The target is the AraC/XylS-type helix-turn-helix domain of the probable thc operon regulatory protein from Rhodococcus erythropolis. The site covers the end of one helix, the loop that follows it, and the domain's nearby C-terminal segment.

Target sequence: RLAVDYLEAHAQQPLTVAQVARNVGVSVRSLQVGFQNSLGTTPMRQLKIIRMQKARKDLLRADPASEGVTEIAQRWGFLHVGRFAGEYKQTFGVSPSEDLRT

The starting binder, an antibody Fv: VH: EVQLVESGGGLVQPGRSLRLSCTASGFTFSKNIMDWVRQAPGKGLEWVAEILLTREGGHTEYAESVKGRFTISRDDSKSIVYLQMNSLRTEDTALYYCTRTQRVLIKGSKPFYMDVWGKGTTVTVSS VL: DIQMTQSPSSVSASVGDRVTITCRASQSISTSLNWYQQKPGKAPKLLIYKASILQSGVPSRFSGSGSGTDFTLTISSLQPEDFASYFCQQTRKYPWTFGGGTKVEME

Modelled complex:
């Protein structure tokens, strides 16, 4: 709950599980157990999901003349654009290029 | 006829909650972006919140002044967009409009613009 | 946030006058600027989007120009129904922001 809000607020920056646990006032173990029980996932997998969603929001509203898929993917911590595009399509059912042109 | 009708406004005390509704007709609601815009008495316009299409992930965006207190949502089966307003403050007093917002690719750019507005519903937050 | 500054805040004009309203953005918004008209007691109405594109049904006496930070709405020959307030809006970057408005009133 608080940890998901923290991931949302800090999604653009490098994060470790230890940093998240420290900032929400719990142990790393409690954080991982809490994510598994509440969401069925890990904190770092949840961070990737959040980053994908934020990238999609940017792609859907971006001006293609000023921003591209590569720039938006890198903004959210995805260093390999081809891998990003594949994972993006697997997650959302459309390519990043399709959403940029929407 | 394309129409947006807001409801749910009223007089409430600070700290209380209120839910606005905007009922859409005359267009395919699920294919349209929806926004809330407010206008304080005698003042200009302030964008409040936006929700994208459900099939695109239903992404939301908020003005900083309402983030964490207000929630925009939509029910495509009823053609209704909602604004849940919690922890209301006197500065939230305004006429609240819902809008249909267009997103159209034009010569490689993608302008956003509010082509249909409702009549608004008044929210007054006062002790 | 991108601040939008409109000028003038009001103008007194007569039917047939050419009226020019300006809008200045605090940073470049390319052409991501809209113009709205609002009559007293009514909701805003879209006039122009993407700086210069006339919305369907808007009379050709309305025109928009500009790019970057400086934008202009022109009414070439003011009609009685044009006495209203006019607002610009940028949609380059969230939060969408409006100018403070320009009231066009009868001289």
């Amino acid at each position: 709950r608080l940890a998901v809000d923290y991931l949302e607020a800090h999604a653009q920056q490098p994060l470790t599980v230890a940093q998240v646990a420290r900032n929400v006032g719990v142990s790393v173990r409690s954080l991982q157990v809490g994510f598994q029980n509440s969401l069925g996932t890990t904190p770092m997998r949840q961070l990737k999901i959040i980053r994908m969603q934020k990238a999609r929001k940017d792609l859907l509203r971006a001006d293609p003349a000023s921003e591209g898929v590569t720039e938006i993917a890198q903004r959210w911590g995805f260093l390999h654009v081809g891998r990003f595009a594949g994972e993006y399509k697997q997650t959302f059912g459309v390519s990043p290029s399709e959403d940029l042109r929407t | 006829e394309v129409q947006l009708v807001e409801s749910g406004g009223g007089l409430v005390q600070p700290g209380r909650s209120l839910r606005l509704s905007c009922t859409a007709s005359g267009f395919t609601f699920s294919k349209n972006i929806m926004d809330w815009v407010r206008q304080a008495p005698g003042k200009g316009l302030e964008w409040v919140a936006e929700i994208l299409l459900t099939r695109e992930g239903g992404h939301t965006e908020y003005a900083e002044s309402v983030k964490g207190r207000f929630t925009i949502s939509r029910d495509d089966s009823k053609s209704i967009v909602y604004l849940q307003m919690n922890s209301l403050r006197t500065e939230d007093t305004a006429l609240y409009y819902c809008t249909r917002t267009q997103r159209v690719l034009i010569k490689g750019s993608k302008p956003f613009y509010m082509d249909v507005w409702g009549k608004g519903t008044t929210v007054t937050v006062s002790s | 946030d991108i601040q939008m500054t409109q000028s003038p805040s009001s103008v007194s004009a007569s039917v047939g006058d050419r009226v020019t309203i300006t809008c200045r953005a605090s940073q470049s918004i390319s052409t991501s600027l809209n113009w709205y008209q609002q009559k007293p007691g009514k909701a805003p109405k879209l006039l122009i989007y993407k700086a210069s594109i006339l919305q369907s049904g808007v009379p050709s006496r309305f025109s928009g120009s500009g790019s970057g930070t400086d934008f202009t709405l022109t009414i070439s020959s003011l009609q009685p129904e044009d006495f209203a307030s006019y607002f610009c809006q940028q949609t380059r970057k969230y939060p969408w922001t409006f100018g403070g408005g320009t009231k066009v009133e009868m001289e």

All structures and binding outcomes here are computed predictions, not experimental measurements. Numbering runs sequentially along each chain and follows no antibody scheme.

At the start, heavy-chain CDR-H2 lies against target Q53, R56, K57 and L60. CDR-H3 reaches the target's loop and C-terminus, while light-chain CDR-L3 meets target R61 and D63. Each trial mutates the best design so far, the incumbent, and is compared with it.

Trial 1 is heavy-chain N32H, at a CDR-H1 position with no stable target contact. It is predicted to be neutral and is not kept. Histidine does not engage the target either, which probably explains why.

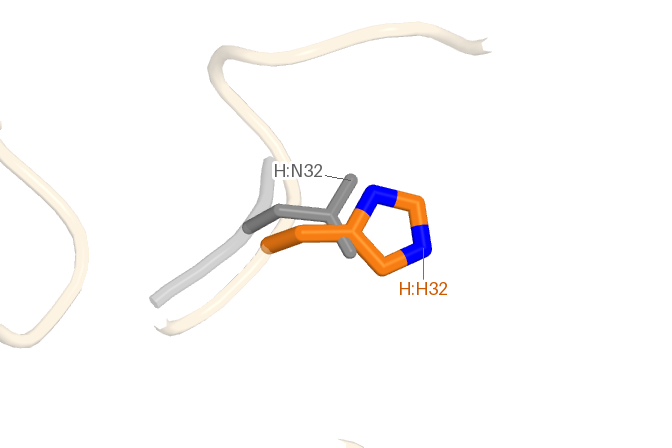
Heavy-chain N32H, with the old side chain gray and the new one orange; target residues, blue in close-ups, are too distant to appear. Here and below, any dashes link polar atoms that lie close in one sampled model; the description keeps to bonds found in a majority of the models.

Trial 2 is heavy-chain K110Y in CDR-H3. The lysine hydrogen-bonds to the backbone of target L59, L60, D99, L100 and T102 and rests against R61. The mutation is predicted to weaken binding, and the Fv can no longer be placed reliably. Helix ends expose carbonyl oxygens that suit a lysine's ammonium group, and tyrosine probably cannot satisfy them in the same way.

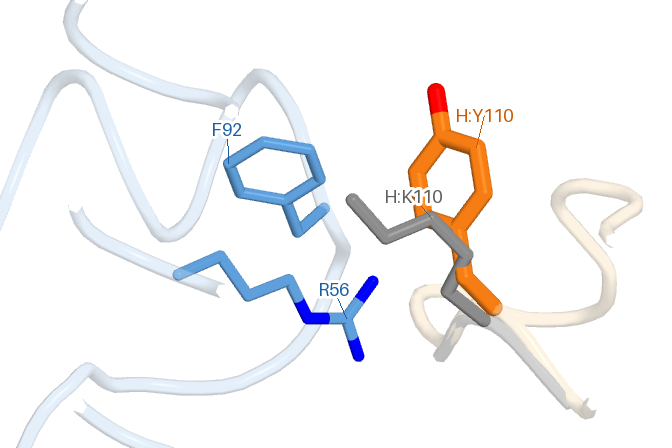
Heavy-chain K110Y with target R56 and F92, the old binder overlaid on the new pose.

Trial 3 combines heavy-chain K110I with light-chain R92Y and Y94E. These replace, respectively, that same lysine, a salt bridge to target D63 and a ring lying against target R61. The result is a predicted loss, with no dependable pose. Isoleucine's side chain cannot donate hydrogen bonds, but any of the mutations could contribute.

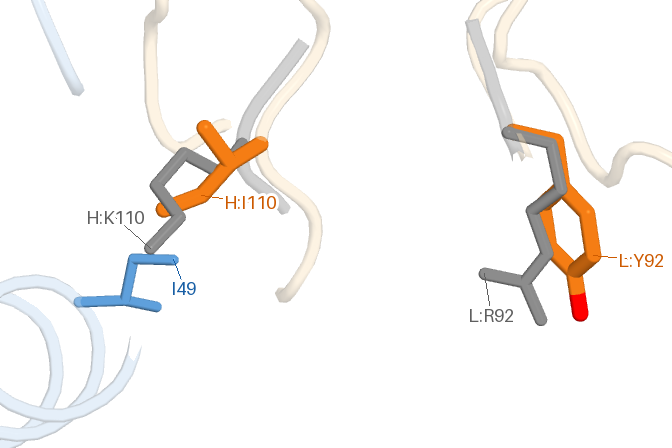
Heavy-chain K110I and light-chain R92Y with target I49, the old binder overlaid on the new pose.

Trial 4 makes heavy-chain E56Q and T101V plus light-chain K93R. Of the old residues, only the glutamate engages the target, through a backbone hydrogen bond to R56 and contact with L60. The set is predicted to be deleterious. The binding pose becomes uncertain, so the contacts cannot tell us why.

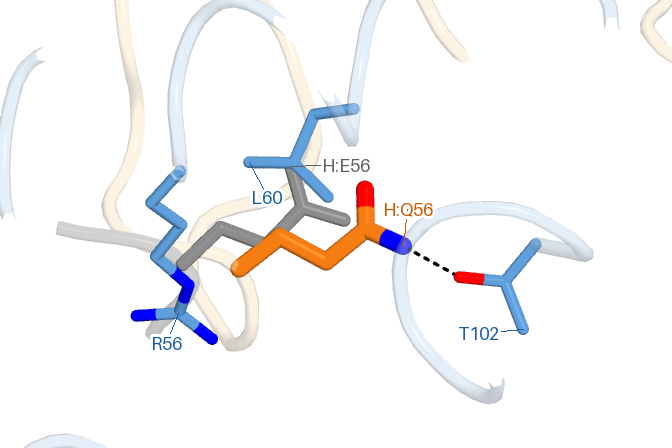
Heavy-chain E56Q with target R56, L60 and T102.

Trial 5 makes heavy-chain E56P and G57V plus light-chain W96I. The glutamate contacts target R56 and L60, the glycine grazes target R56, and the tryptophan has no lasting contact. This is a predicted gain and becomes the incumbent. The proline has no stable contact, while the valine brushes target Q53 and the isoleucine target R61. Elsewhere, heavy-chain E61 settles against target K57, and heavy-chain S109 and K110 hydrogen-bond to target D63, which loses its salt bridge with light-chain R92. The benefit looks indirect, perhaps from a stiffer CDR-H2, though this trial cannot separate the mutations.

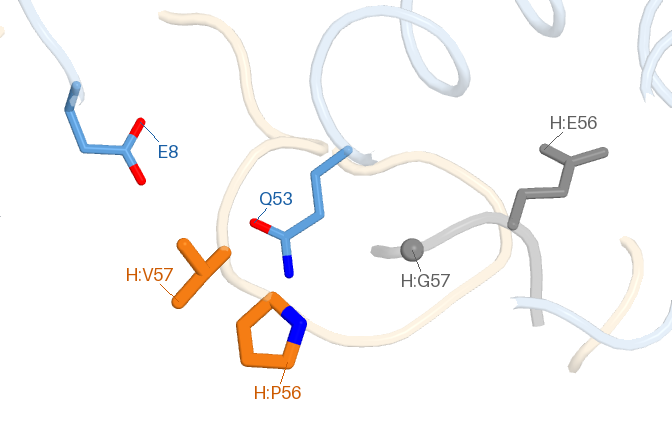
Heavy-chain E56P and G57V with target E8 and Q53, the old binder overlaid on the new pose.

Trial 6, heavy-chain T54G, removes a CDR-H2 side chain that only skims target R56. Predicted binding is about unchanged, so threonine stays. Glycine skims the same residue. Target D63 trades its new hydrogen bonds for the earlier salt bridge, and heavy-chain L105 meets target P64, changes that may cancel out.

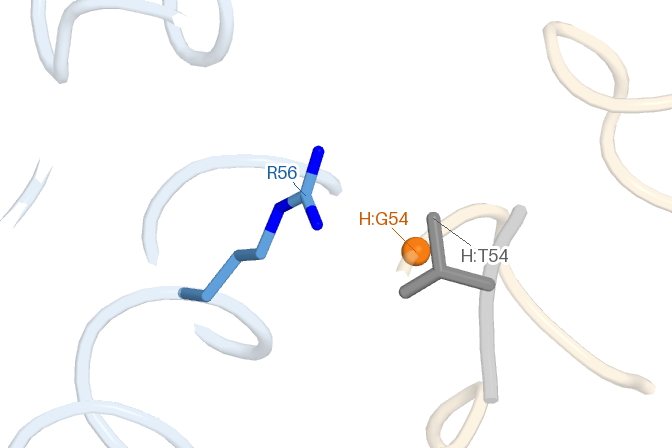
Heavy-chain T54G with target R56.

Trial 7 combines heavy-chain F29D, G58V and K107G, one in each CDR. Only the glycine reaches the target, lightly, at K57. The combination is predicted to strengthen binding and is carried forward. None of the new residues holds a contact, but heavy-chain T54 now lies against target L60, heavy-chain R55 makes a backbone hydrogen bond to target R56, and heavy-chain P56 meets target F92. Replacing a flexible glycine may reshape CDR-H2, although that mutation is not tested alone.

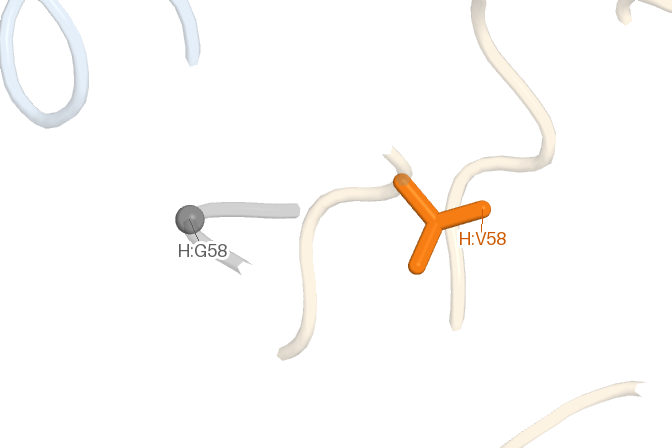
Heavy-chain G58V, the old binder overlaid on the new pose, with no target residue near enough to draw.

Trial 8 is heavy-chain M114I, at a CDR-H3 position without a stable target contact. It gives a slight predicted gain and joins the incumbent. Isoleucine also stays off the target, yet heavy-chain T54 gains contact with target R56 and heavy-chain H59 with target Q53, while light-chain T91 loses a backbone hydrogen bond to target R61. The branched side chain may subtly adjust packing within the Fv.

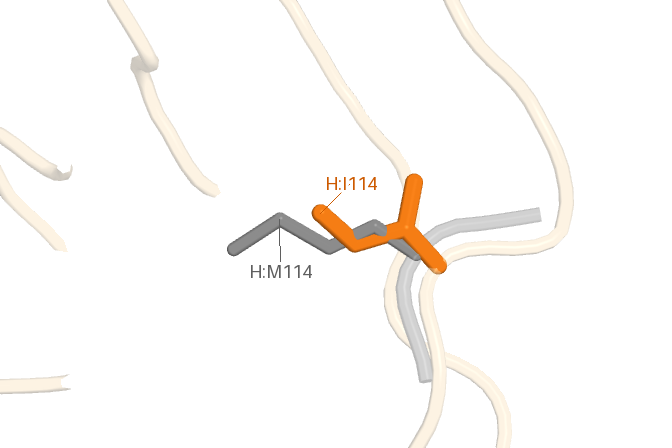
Heavy-chain M114I, with no target residue in range.

Trial 9, heavy-chain G107K, restores lysine where the glycine makes no lasting contact. It is predicted to be neutral, and glycine remains. The lysine finds no partner either, so this position seems to matter little, despite some reshuffling of contacts elsewhere.

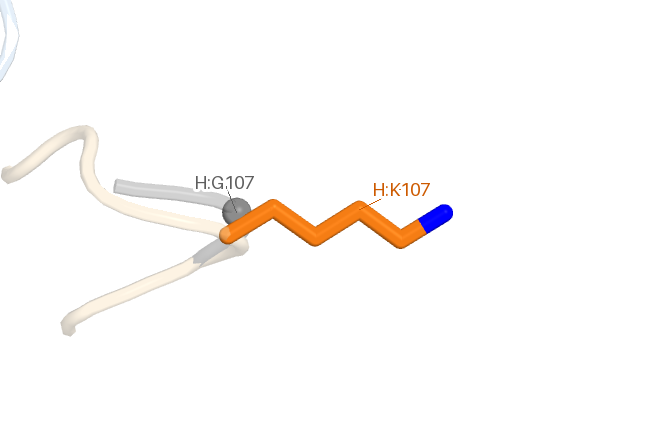
Heavy-chain G107K, with no target residue close enough to show.

Trial 10 makes heavy-chain T54W, P56M and R103Q. The threonine sits against target R56 and L60 and the proline against target F92, while the arginine touches target T102 and hydrogen-bonds to its backbone. The outcome is a large predicted loss. Glutamine keeps that hydrogen bond, tryptophan contacts target L60 and T102, and methionine has no stable partner. Heavy-chain K31 also picks up target L60 and T102, but heavy-chain R55 and H59 lose contacts with target R56. A displaced CDR-H2 may cost more than the new contacts return.

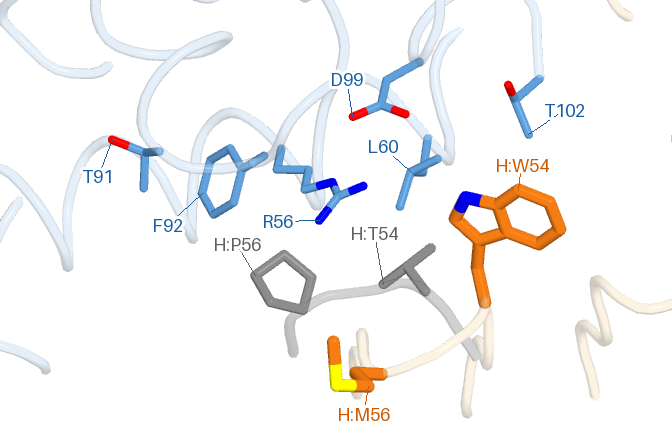
Heavy-chain T54W and P56M with target R56, L60, T91, F92, D99 and T102.

Trial 11 is heavy-chain P56E alone, returning the proline beside target F92 to the original glutamate. It is predicted to be strongly deleterious. Glutamate only grazes target R56 and F92. Heavy-chain R55 gains a salt bridge to target D99, but loses its backbone hydrogen bond to target R56 and brings its positive charge close to that arginine. Proline probably supplies both a nonpolar surface and a backbone restraint that positions its neighbours.

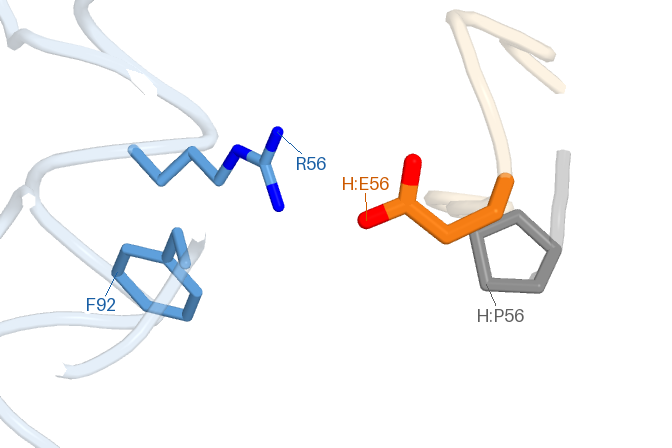
Heavy-chain P56E with target R56 and F92, the old binder overlaid on the new pose.

Trial 12, heavy-chain T54I, changes the threonine lying against target R56 and L60. It is predicted to weaken binding. Isoleucine keeps only the L60 contact, while heavy-chain R55 loses its hydrogen bond to target R56 and heavy-chain V57 replaces P56 against target F92. Since glycine is tolerated here in an earlier incumbent, extra bulk seems a likelier cause than the missing hydroxyl.

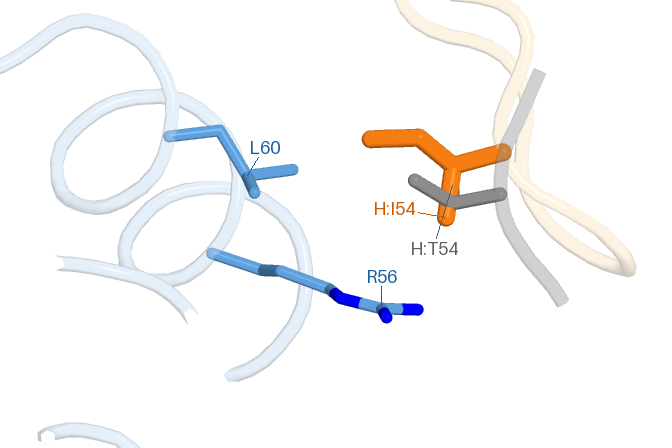
Heavy-chain T54I with target R56 and L60.

Trial 13 combines heavy-chain H59M, L105Q and K110W. The histidine touches target Q53, R56 and K57, and the leucine target R101. The lysine by now hydrogen-bonds to the backbone of target L59, L60, A62, L100 and T102, and also contacts D63 and P64. A large predicted loss follows, with no reliable pose. Losing the lysine's hydrogen bonds is a plausible cause, but the other mutations may share the blame.

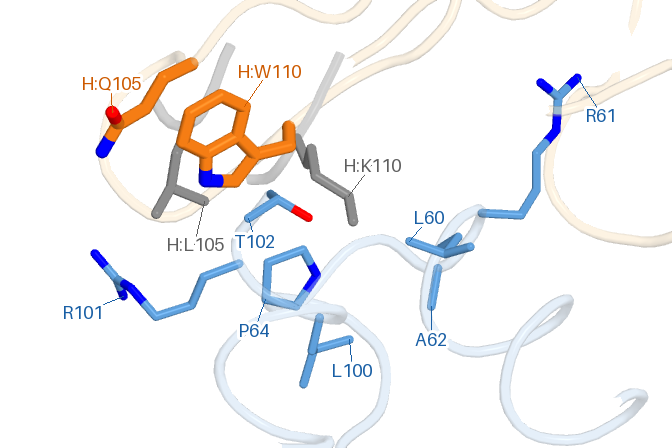
Heavy-chain K110W and L105Q with target L60, R61, A62, P64, L100, R101 and T102.

Trial 14 makes heavy-chain T54I and P56Q plus light-chain I96W. The threonine and proline cover target R56, L60 and F92, and the light-chain isoleucine just reaches target R61. The set is predicted to weaken binding greatly, and the Fv's placement becomes uncertain. Heavy-chain T54I is already unfavourable alone, and removing the proline may disturb the same loop further.

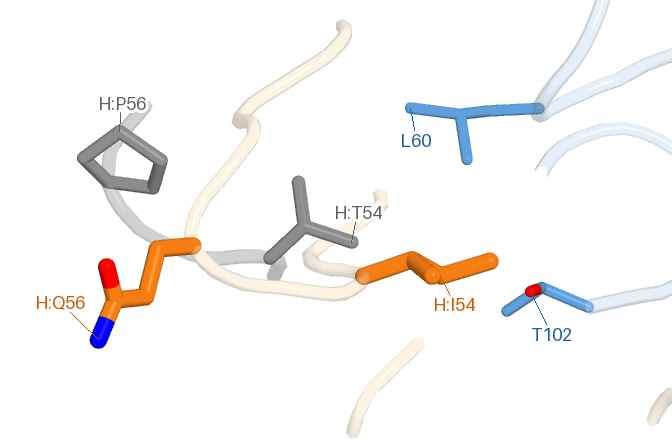
Heavy-chain T54I and P56Q with target L60 and T102, the old binder overlaid on the new pose.

Trial 15 isolates heavy-chain P56Q, at the position contacting target F92. It produces a large predicted loss. Glutamine holds no contact, heavy-chain L52 leaves target L60, and heavy-chain T54 and R55 lose their contacts with target R56. Heavy-chain R55 again pairs with target D99. Because uncharged glutamine fares much like glutamate, the missing proline ring is a better explanation than charge.

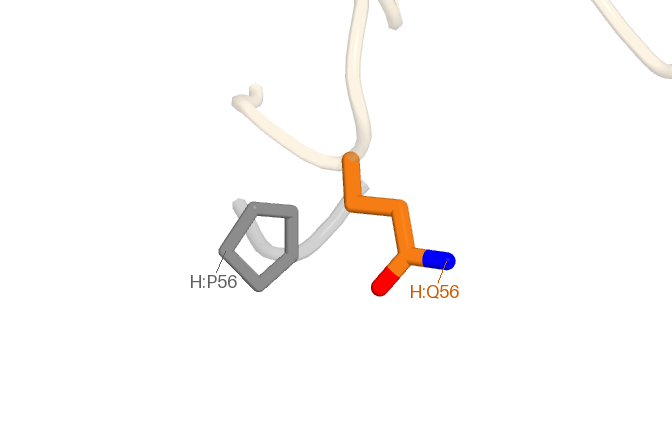
Heavy-chain P56Q, the old binder overlaid on the new pose, with no target residue in range.

Trial 16 joins heavy-chain N32H and P56E with light-chain I96W. The asparagine has no stable contact, the proline rests on target F92, and the isoleucine brushes target R61. This is predicted to be strongly deleterious and leaves no trustworthy pose. Heavy-chain P56E could account for it, given its effect alone.

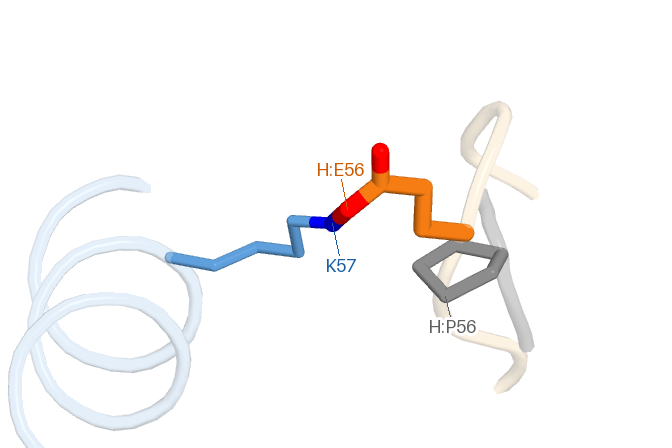
Heavy-chain P56E with target K57, the old binder overlaid on the new pose.

Trial 17 makes heavy-chain H59E and K110M plus light-chain Y94D. The histidine lies along target Q53, R56 and K57, the lysine bridges the helix ends, and the tyrosine both touches and hydrogen-bonds to target R61. Predicted binding weakens sharply, and no clear pose emerges. Acidic residues might seem to suit this basic patch, but any attraction apparently fails to replace the ring contacts and the lysine's hydrogen bonds.

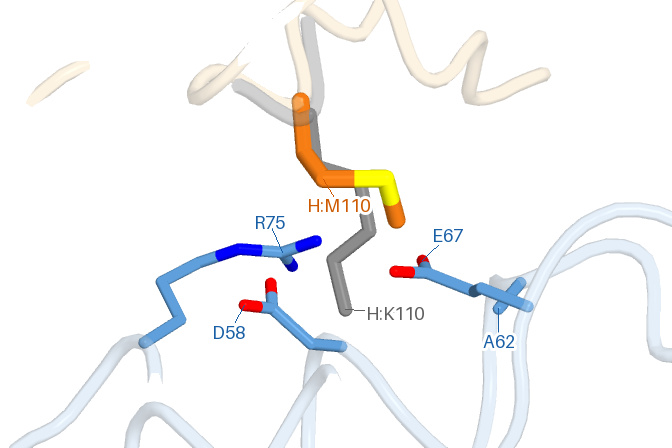
Heavy-chain K110M with target D58, A62, E67 and R75, the old binder overlaid on the new pose.

The best design overall is the incumbent from trial 8, carrying heavy-chain F29D, E56P, G57V, G58V, K107G and M114I plus light-chain W96I. It represents a large predicted gain over the start, with moderate confidence in the modelled interface.

Final sequence: VH: EVQLVESGGGLVQPGRSLRLSCTASGFTDSKNIMDWVRQAPGKGLEWVAEILLTRPVVHTEYAESVKGRFTISRDDSKSIVYLQMNSLRTEDTALYYCTRTQRVLIGGSKPFYIDVWGKGTTVTVSS VL: DIQMTQSPSSVSASVGDRVTITCRASQSISTSLNWYQQKPGKAPKLLIYKASILQSGVPSRFSGSGSGTDFTLTISSLQPEDFASYFCQQTRKYPITFGGGTKVEME

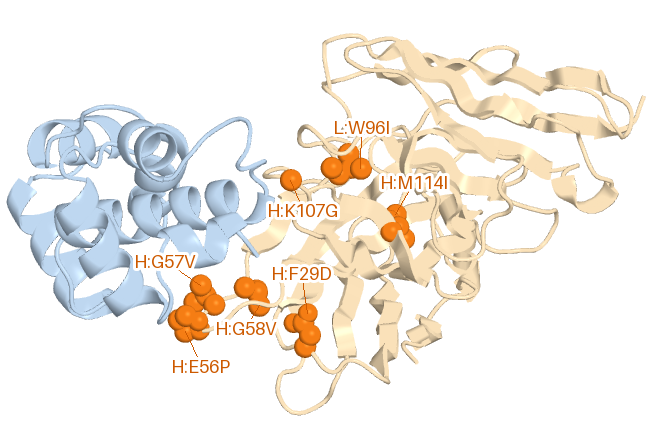
The final complex, with the target pale blue, the binder pale orange and side chains that differ from the start as orange spheres.

For this target, the predictions favour a lysine at heavy-chain 110, donating hydrogen bonds to the backbone where the target's helices end. Every design that puts an aromatic or nonpolar residue there loses predicted binding, although only tyrosine is tested alone. They also favour proline at heavy-chain 56, against target F92, and a small residue such as threonine at heavy-chain 54, beside target R56 and L60.

Around these, the modelled interface uses heavy-chain L52 against target L60, heavy-chain H59 along the helix, and the aromatic rings of heavy-chain F112 and light-chain Y94 against target R61. Heavy-chain E50 and E61 form salt bridges with target R61 and K57, respectively. None of these is tested individually, so their importance is less certain.

Avoid extra bulk at heavy-chain 54, flexible replacements for the proline, and new salt bridges that come at the expense of CDR-H2's fit against the helix. Residues with little or no target contact are still worth varying, since the predicted gains here seem to come largely from better placement of other interface residues.